# A nanobody against a helical face of a YciI family protein

The surface covered by this nanobody lies on helices of a YciI family protein from Micrococcus. It mixes nonpolar and aromatic side chains with a few polar and charged ones, and all three of the nanobody's CDR loops reached it. The structures and binding effects described here are model predictions, so experiments might tell a different story.

Target sequence: MSLYLITVWHAPGVHATGAAYQSPEEMQIAHERVSAYNAMLQNAGAFVGAGGLMPPEEALVVDATAAEGPEKASTAAEVRGGILARGDLQMGGFWIVEAPDDAGARTYAAEASFACGQPVELRRLQG

Starting nanobody: DVQLVESGGGLVQPGGSLRLSCAASESISGILFMAWYRQGPGEQRELVAVISKLGSTAYADSVKGRFTISRDNAKNMVYLLMSNLRPEDTAVYYCNRFNSAPWGQGTQVTVSS

This is the structural model for those sequences.
């Protein structure tokens, strides 16, 4: 058994407008599917965690890599608004699941993608 | 398009049991989710039970412990075994690919003395 991270990605600006879905009905369908998907993961003993993220405009980048020791890290940290890795897509949500192998994890990722109606990225956690 | 035909509904007394069947026109073995929904009089259609390709299930709280969804990929069938039925279970029941159009005709379940 290994842990896997499944992340949901959207075009920029989608979180603020709700434009990830073509209609309120499609959004409601996705919410219902995701709720049931989470319950199915729990019933299978595969659910570790999940969450939807607030818009990336609310994100903070926190960097203490220039601090001179642990007792100064919190006060020496640089903090700025926005996301760290800018690009064509922004993370909107995630799952952490437990699967027996990569094939099982790919099936969980396909199910997550179908349930939420959005593309997902599947990455295995270091053991 | 996979066509889904529901059957097995009827009139039953409170506490009774029914098994609903859903016949698929094509193989369901690769379909990620198969689900049962219901729509009572004057109500919106609601998810009752869902089963994944891997066999994991989830149920609405109102039916948990009383209903069992299953799938038989070899027969292209999905089932809903309903036990200890209550008047509140009265509805048209639909089999669907997890709230994806098109919807079938459904099968009427009526729980009444």
């Amino acid at each position: 058994m290994s842990l896997y991270l499944i992340t949901v990605w959207h075009a920029p600006g989608v979180h603020a407008t709700g434009a990830a879905y073509q209609s309120p009905e499609e959004m409601q369908i996705a919410h219902e599917r995701v709720s049931a998907y989470n319950a199915m993961l729990q019933n299978a003993g595969a659910f570790v965690g999940a969450g939807g993220l607030m818009p990336p405009e609310e994100a903070l980048v926190v960097d203490a890599t220039a601090a001179e020791g642990p007792e100064k890290a919190s006060t020496a940290a640089e903090v700025r608004g926005g996301i760290l890795a800018r690009g064509d897509l922004q993370m909107g949500g995630f799952w952490i699941v437990e699967a027996p192998d990569d094939a099982g994890a790919r099936t969980y990722a396909a199910e997550a993608s179908f349930a939420c109606g959005q593309p997902v990225e599947l990455r295995r956690l270091q053991g | 398009d996979v066509q889904l035909v529901e059957s097995g509904g009827g009139l039953v007394q409170p506490g009774g049991s029914l098994r609903l069947s859903c016949a698929a026109s094509e193989s369901i073995s690769g379909i990620l989710f198969m689900a049962w929904y219901r729509q009572g009089p004057g109500e919106q259609r609601e998810l009752v039970a869902v089963i994944s390709k891997l066999g994991s299930t989830a149920y609405a709280d109102s039916v948990k412990g009383r209903f069992t969804i299953s799938r038989d990929n070899a027969k292209n069938m999905v089932y809903l075994l309903m036990s200890n039925l209550r008047p509140e279970d009265t509805a048209v029941y639909y089999c669907n690919r997890f709230n994806s159009a098109p919807w079938g005709q459904g099968t009427q379940v009526t729980v009444s003395s």

Residues are numbered sequentially along each chain, not by an antibody scheme. Every mutation was made in the binder, and each variant was compared with the parent sequence, the best design up to that point.

## 1. F33V and A58F

Binder F33, in CDR1, lay against target Y37, M40, E111 and F114, while A58, in CDR2, touched target M40. The pair was predicted to be strongly deleterious and was dropped. No reliable complex emerged. Shrinking one side chain may have left a gap, or enlarging the other may have crowded the helix.

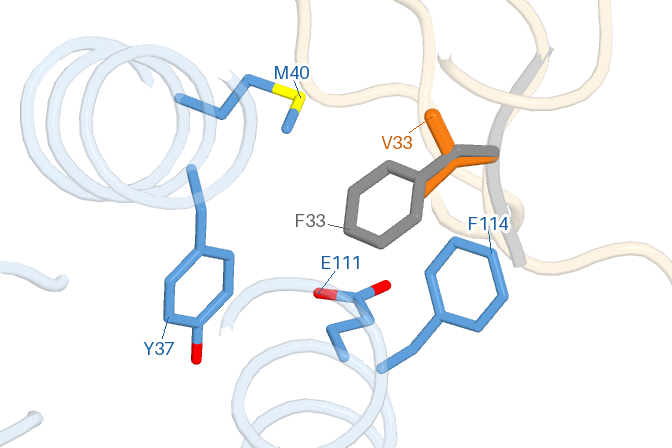
F33V overlaid on the parent's pose near target Y37, M40, E111 and F114, with the old side chain gray, the new one orange and target residues blue. Dashes in these pictures mark polar contacts in a single prediction; the text counts only contacts that most of the models share.

## 2. S56P

Binder S56, in CDR2, rested on target M40. The modelled interaction became much stronger, and this variant became the parent sequence. Proline touched both M40 and A44, while binder S52 and the backbone of K53 gained hydrogen bonds to target E111. The ring probably supplied nonpolar surface and held the loop in a shape suited to those bonds.

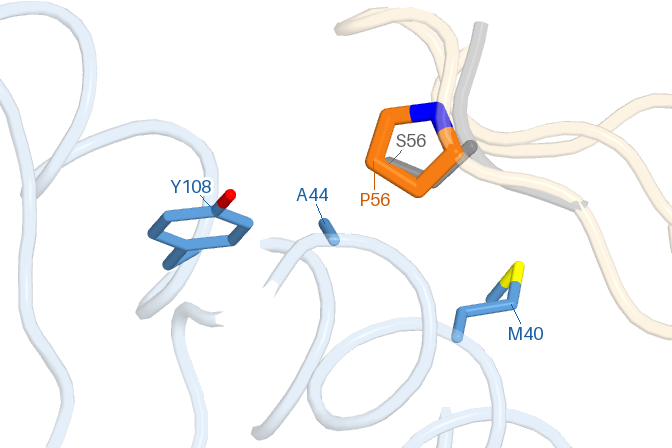
S56P with target M40, A44 and Y108.

## 3. S52K

In CDR2, binder S52 now formed a hydrogen bond with target E111. Lysine was predicted to bind far worse and was rejected. The binder could not be placed with confidence. Although its charge complements glutamate, lysine may be too long for a site that serine's short hydroxyl already reached.

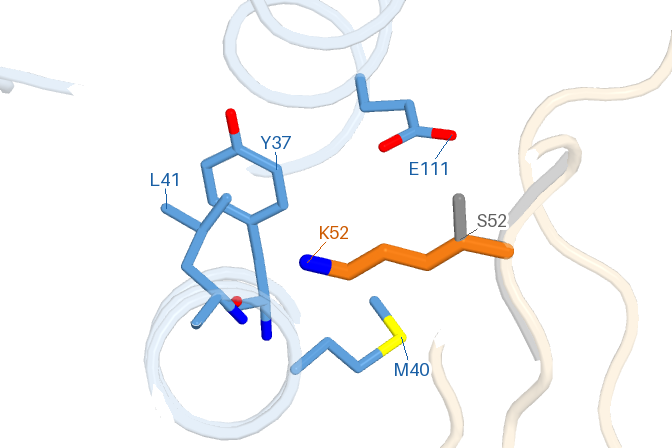
S52K overlaid on the parent's pose, with target Y37, M40, L41 and E111.

## 4. L54W

Binder L54, also in CDR2, sat against target G104, T107 and Y108. The predicted effect was strongly negative, so leucine stayed. The pose became uncertain, perhaps because the broad indole ring could not fit against the helix as an aliphatic side chain had.

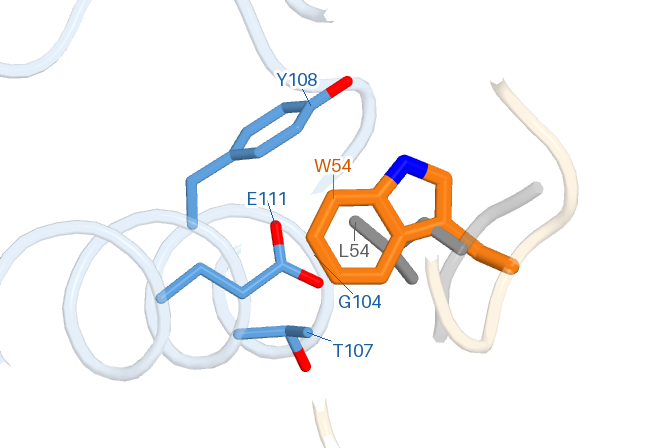
L54W overlaid on the parent's pose, with target G104, T107, Y108 and E111.

## 5. L54I and P56V

These mutations replaced the leucine contacting target G104, T107 and Y108 and the proline contacting target M40 and A44. The variant underperformed badly in silico and was discarded. It had no dependable binding pose even though both positions remained hydrophobic, suggesting that shape mattered at one or both.

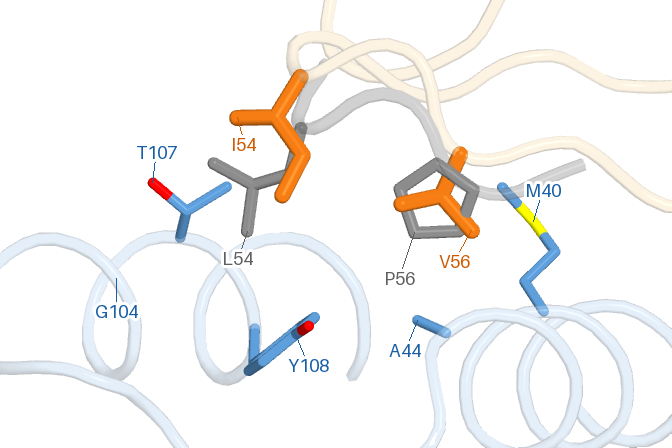
L54I and P56V with target M40, A44, G104, T107 and Y108.

## 6. L54T

Threonine took the place of the leucine lying on target G104, T107 and Y108. Predicted binding was much worse, and the parent sequence was retained. Threonine only grazed target T107 and E111. Binder K53 lost its T107 contact and its backbone bond to E111, and binder F33 lost target Y37. A smaller, more polar residue apparently could not keep the loop seated.

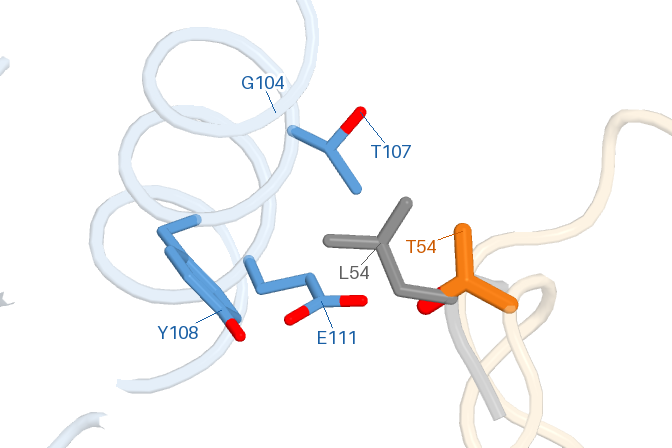
L54T with target G104, T107, Y108 and E111.

## 7. L54I

The same leucine, beside target G104, T107 and Y108, was changed to its isomer alone. This variant outperformed the parent sequence in silico and replaced it. Isoleucine kept T107 and Y108 but not G104, so the contacts do not explain the gain; its branching may suit the loop better. Variant 5 differed from this one only by P56V, which implicates that mutation in the earlier loss.

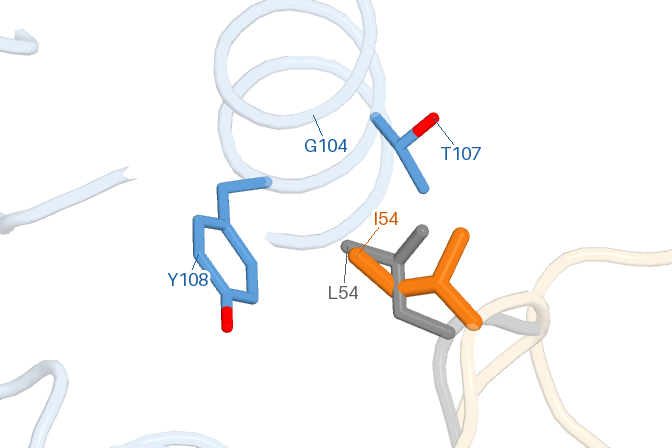
L54I with target G104, T107 and Y108.

## 8. L32R

Binder L32, in CDR1, covered target A110, E111 and F114. Arginine was predicted to be highly deleterious and was not kept. No convincing complex formed. Any attraction to E111 was probably outweighed by placing a long, charged group against alanine and phenylalanine.

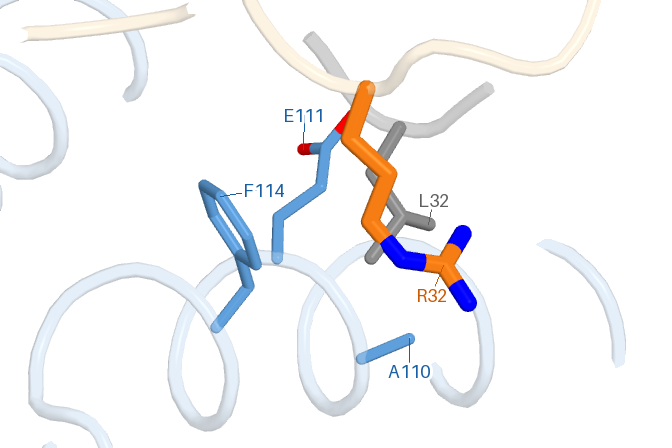
L32R with target A110, E111 and F114.

## 9. S52V and P56I

The binder's serine had bonded to target E111, and its proline had touched target M40 and A44. With both replaced, the modelled interaction weakened sharply, and the variant was set aside. Its placement was unreliable. Valine lacks the hydroxyl and isoleucine lacks the backbone ring, so either mutation could have been responsible.

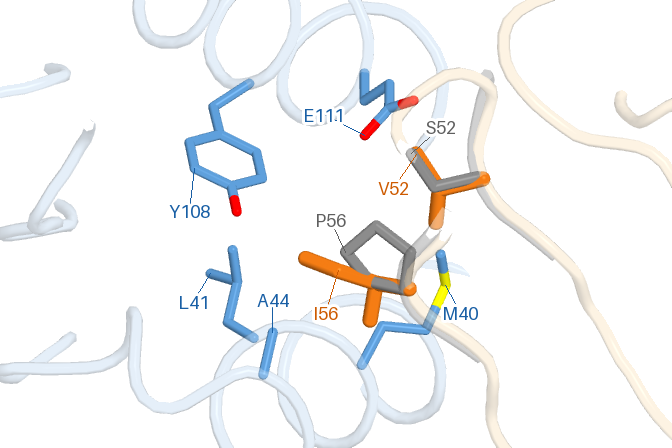
S52V and P56I overlaid on the parent's pose, with target M40, L41, A44, Y108 and E111.

## 10. S52R

Arginine replaced the serine hydrogen-bonded to target E111. It was predicted to bind far worse, leaving serine in place. As with lysine, the binder found no well-defined pose, which suggests that a complementary charge could not make up for excess length.

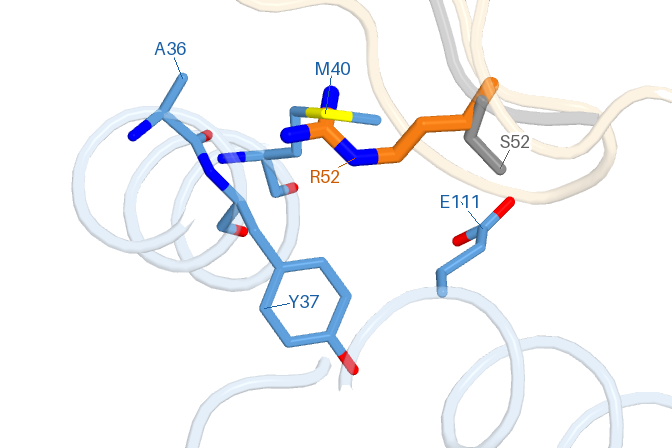
S52R overlaid on the parent's pose, with target A36, Y37, M40 and E111.

## 11. I54E and A58W

Binder I54 contacted target T107 and Y108, and binder A58 lay against target A39 and M40. The predicted effect was large and negative, and neither mutation was kept. The complex was left unresolved. Charge at a nonpolar contact and bulk at a close one are both plausible causes.

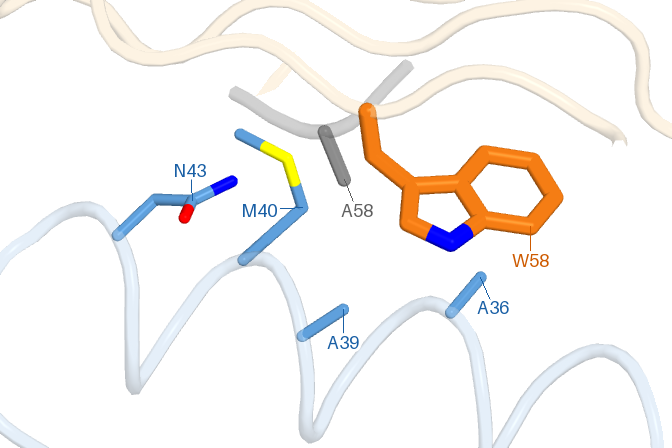
A58W with target A36, A39, M40 and N43.

## 12. S52L

Leucine was substituted for the serine that bonded to target E111. The variant fell far below the parent sequence in silico and was rejected. No trustworthy pose was obtained. Leucine is uncharged, so the shared problem at this position was more likely added size or loss of the hydroxyl than positive charge.

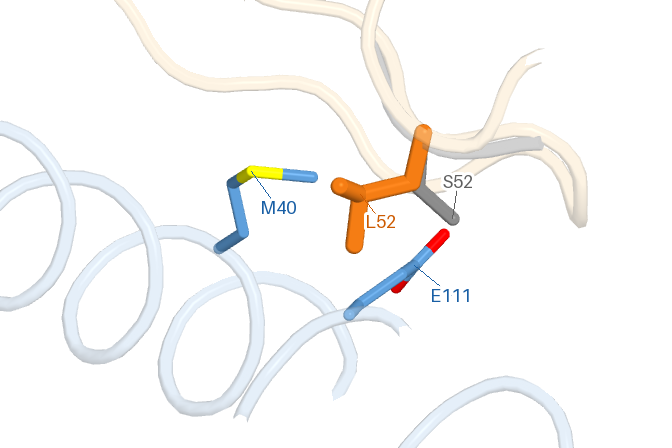
S52L overlaid on the parent's pose, with target M40 and E111.

## 13. P56R

Binder P56 sat on target M40 and A44. Arginine greatly weakened the modelled interaction, so proline remained. The binder's position became uncertain, plausibly because a flexible, charged residue provided neither compact nonpolar contact nor restraint on the loop.

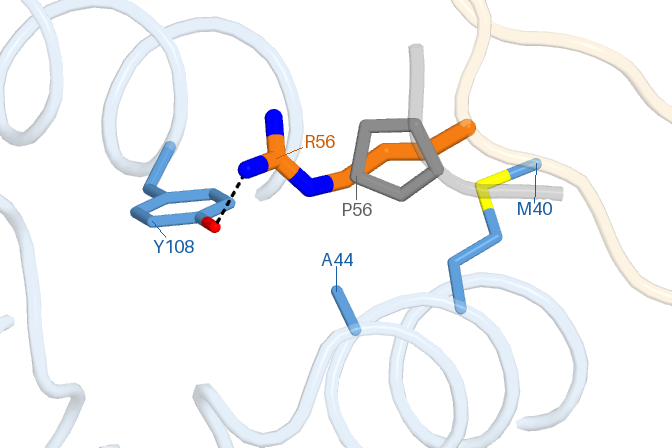
P56R with target M40, A44 and Y108.

## 14. T57M and A58M

In CDR2, the backbone of binder T57 bonded to target N43, and A58 touched target A39 and M40. This pair was predicted to bind worse and was not adopted. The N43 bond survived, as a backbone bond can, while M58 touched M40 but not A39. Alanine may fit this spot more closely, although the T57M mutation could also have contributed.

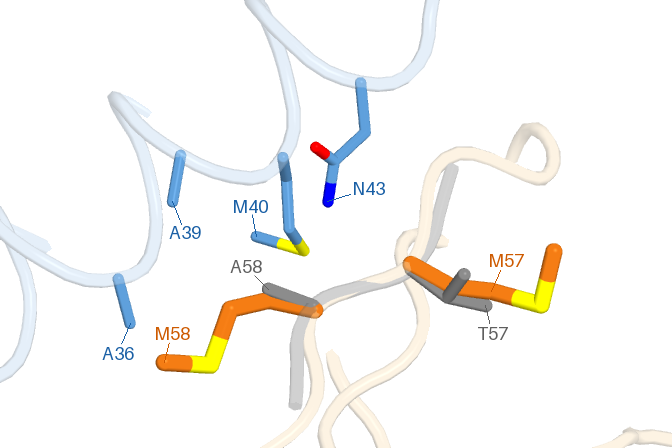
T57M and A58M with target A36, A39, M40 and N43.

## 15. P56R and S100N

Binder P56 contacted target M40 and A44, while S100, in CDR3, formed a hydrogen bond with target R33. The combination was predicted to be severely deleterious and was abandoned. It gave no credible pose. P56R had done the same alone, so little can be concluded about S100N.

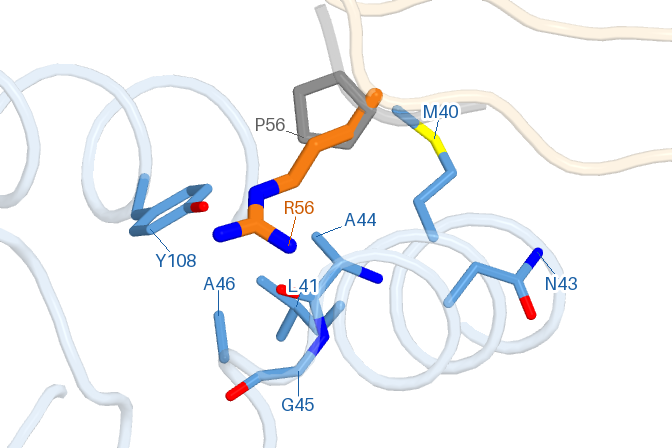
P56R overlaid on the parent's pose, with target M40, N43, A44 and Y108 among the nearby residues.

## 16. F33L and F98M

Binder F33 touched target Y37, M40, E111 and F114. Binder F98, in CDR3, lay against target R33, A36 and F114 and bonded to R33 through its backbone. The predicted effect was positive, and the variant became the parent sequence.

L33 retained M40 and E111, while M98 kept F114 and both interactions with R33. Binder L32 lost F114, but CDR2 gained contacts: S52 with target M40, I54 with G104, and P56 with Y108. Slimmer side chains may have let that loop settle closer, though neither mutation was tested alone.

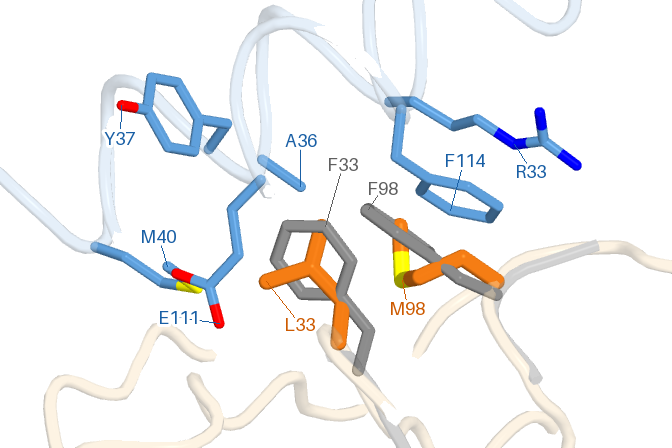
F33L and F98M with target R33, A36, Y37, M40, E111 and F114.

## 17. L32Y and L33F

In CDR1, binder L32 touched target A110 and E111, and L33 touched target M40 and E111. The variant underperformed by a wide margin in silico, so both leucines stayed. Both rings kept those contacts and reached target F114, and F33 regained Y37. However, binder S52, K53 and I54 lost contact with target M40, T107 and G104, respectively. Extra bulk in CDR1 may have propped CDR2 away from the surface.

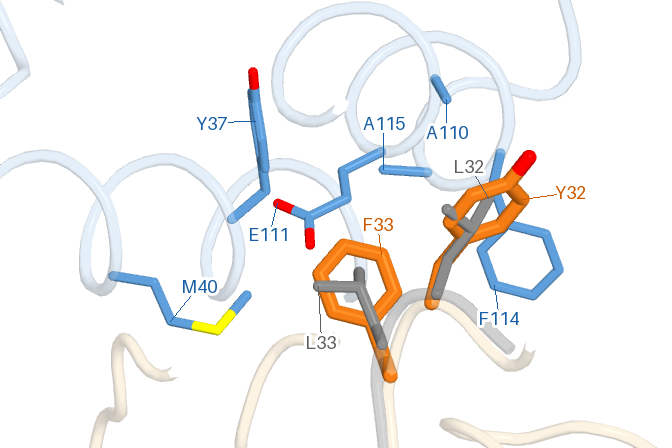
L32Y and L33F with target Y37, M40, A110, E111, F114 and A115.

## 18. S52F

Binder S52 now touched target M40 as well as bonding to E111. Phenylalanine was predicted to bind much worse and was rejected. No confident placement was found, consistent with a tight site that needs a small hydrogen-bonding group.

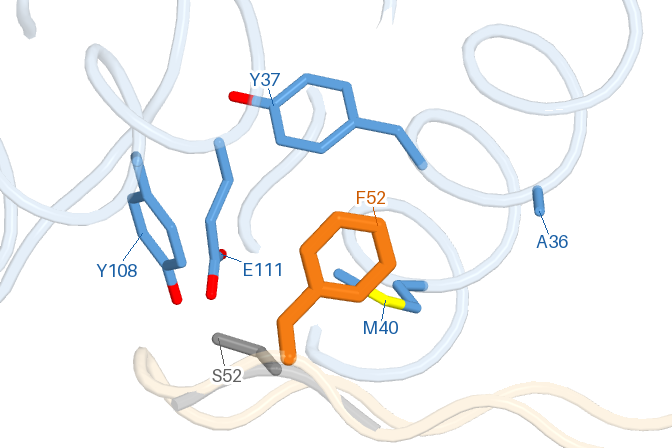
S52F overlaid on the parent's pose, with target A36, Y37, M40, Y108 and E111.

## What the predictions favor against this target

The best design was variant 16, carrying F33L, L54I, S56P and F98M. It had a confidently modelled interface and was predicted to bind far better than the starting nanobody.

Final nanobody: DVQLVESGGGLVQPGGSLRLSCAASESISGILLMAWYRQGPGEQRELVAVISKIGPTAYADSVKGRFTISRDNAKNMVYLLMSNLRPEDTAVYYCNRMNSAPWGQGTQVTVSS

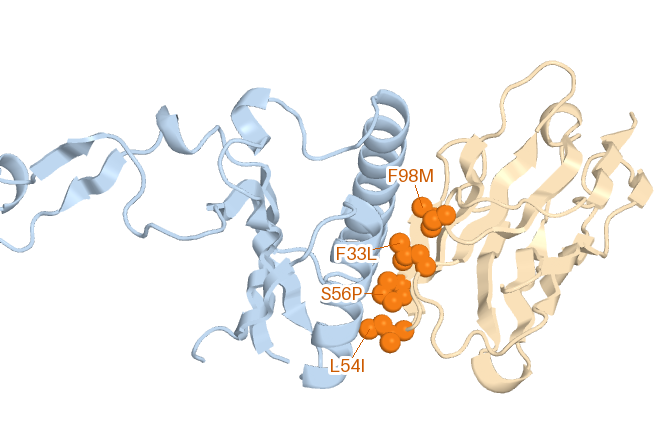
The final complex, with the target pale blue, the binder pale orange and the side chains that differ from the start as orange spheres.

The predictions favored a compact CDR2 spanning the target's helices. Binder position 52 suited serine, bonded to target E111 alongside the backbone of K53. Position 54 did best with isoleucine against target G104, T107 and Y108, and position 56 with proline against M40, A44 and Y108. Binder T57 bonded through its backbone to target N43, and a small alanine at 58 lay on A39 and M40, although replacements at these two positions were never tested singly.

Around this loop, the models preferred medium-sized nonpolar side chains: leucines at binder positions 32 and 33, covering target A110, E111 and M40, together with methionine at 98 against target R33 and F114. CDR3 also held R33 through S100 and the backbones of M98 and N99.

The predictions argued against larger residues at 52, replacing the proline at 56, very bulky or polar residues at 54, and paired aromatic rings at 32 and 33. Positive charges near target E111 were also disfavored. Close fit in CDR2 appeared to matter more than charge pairing or extra contacts elsewhere.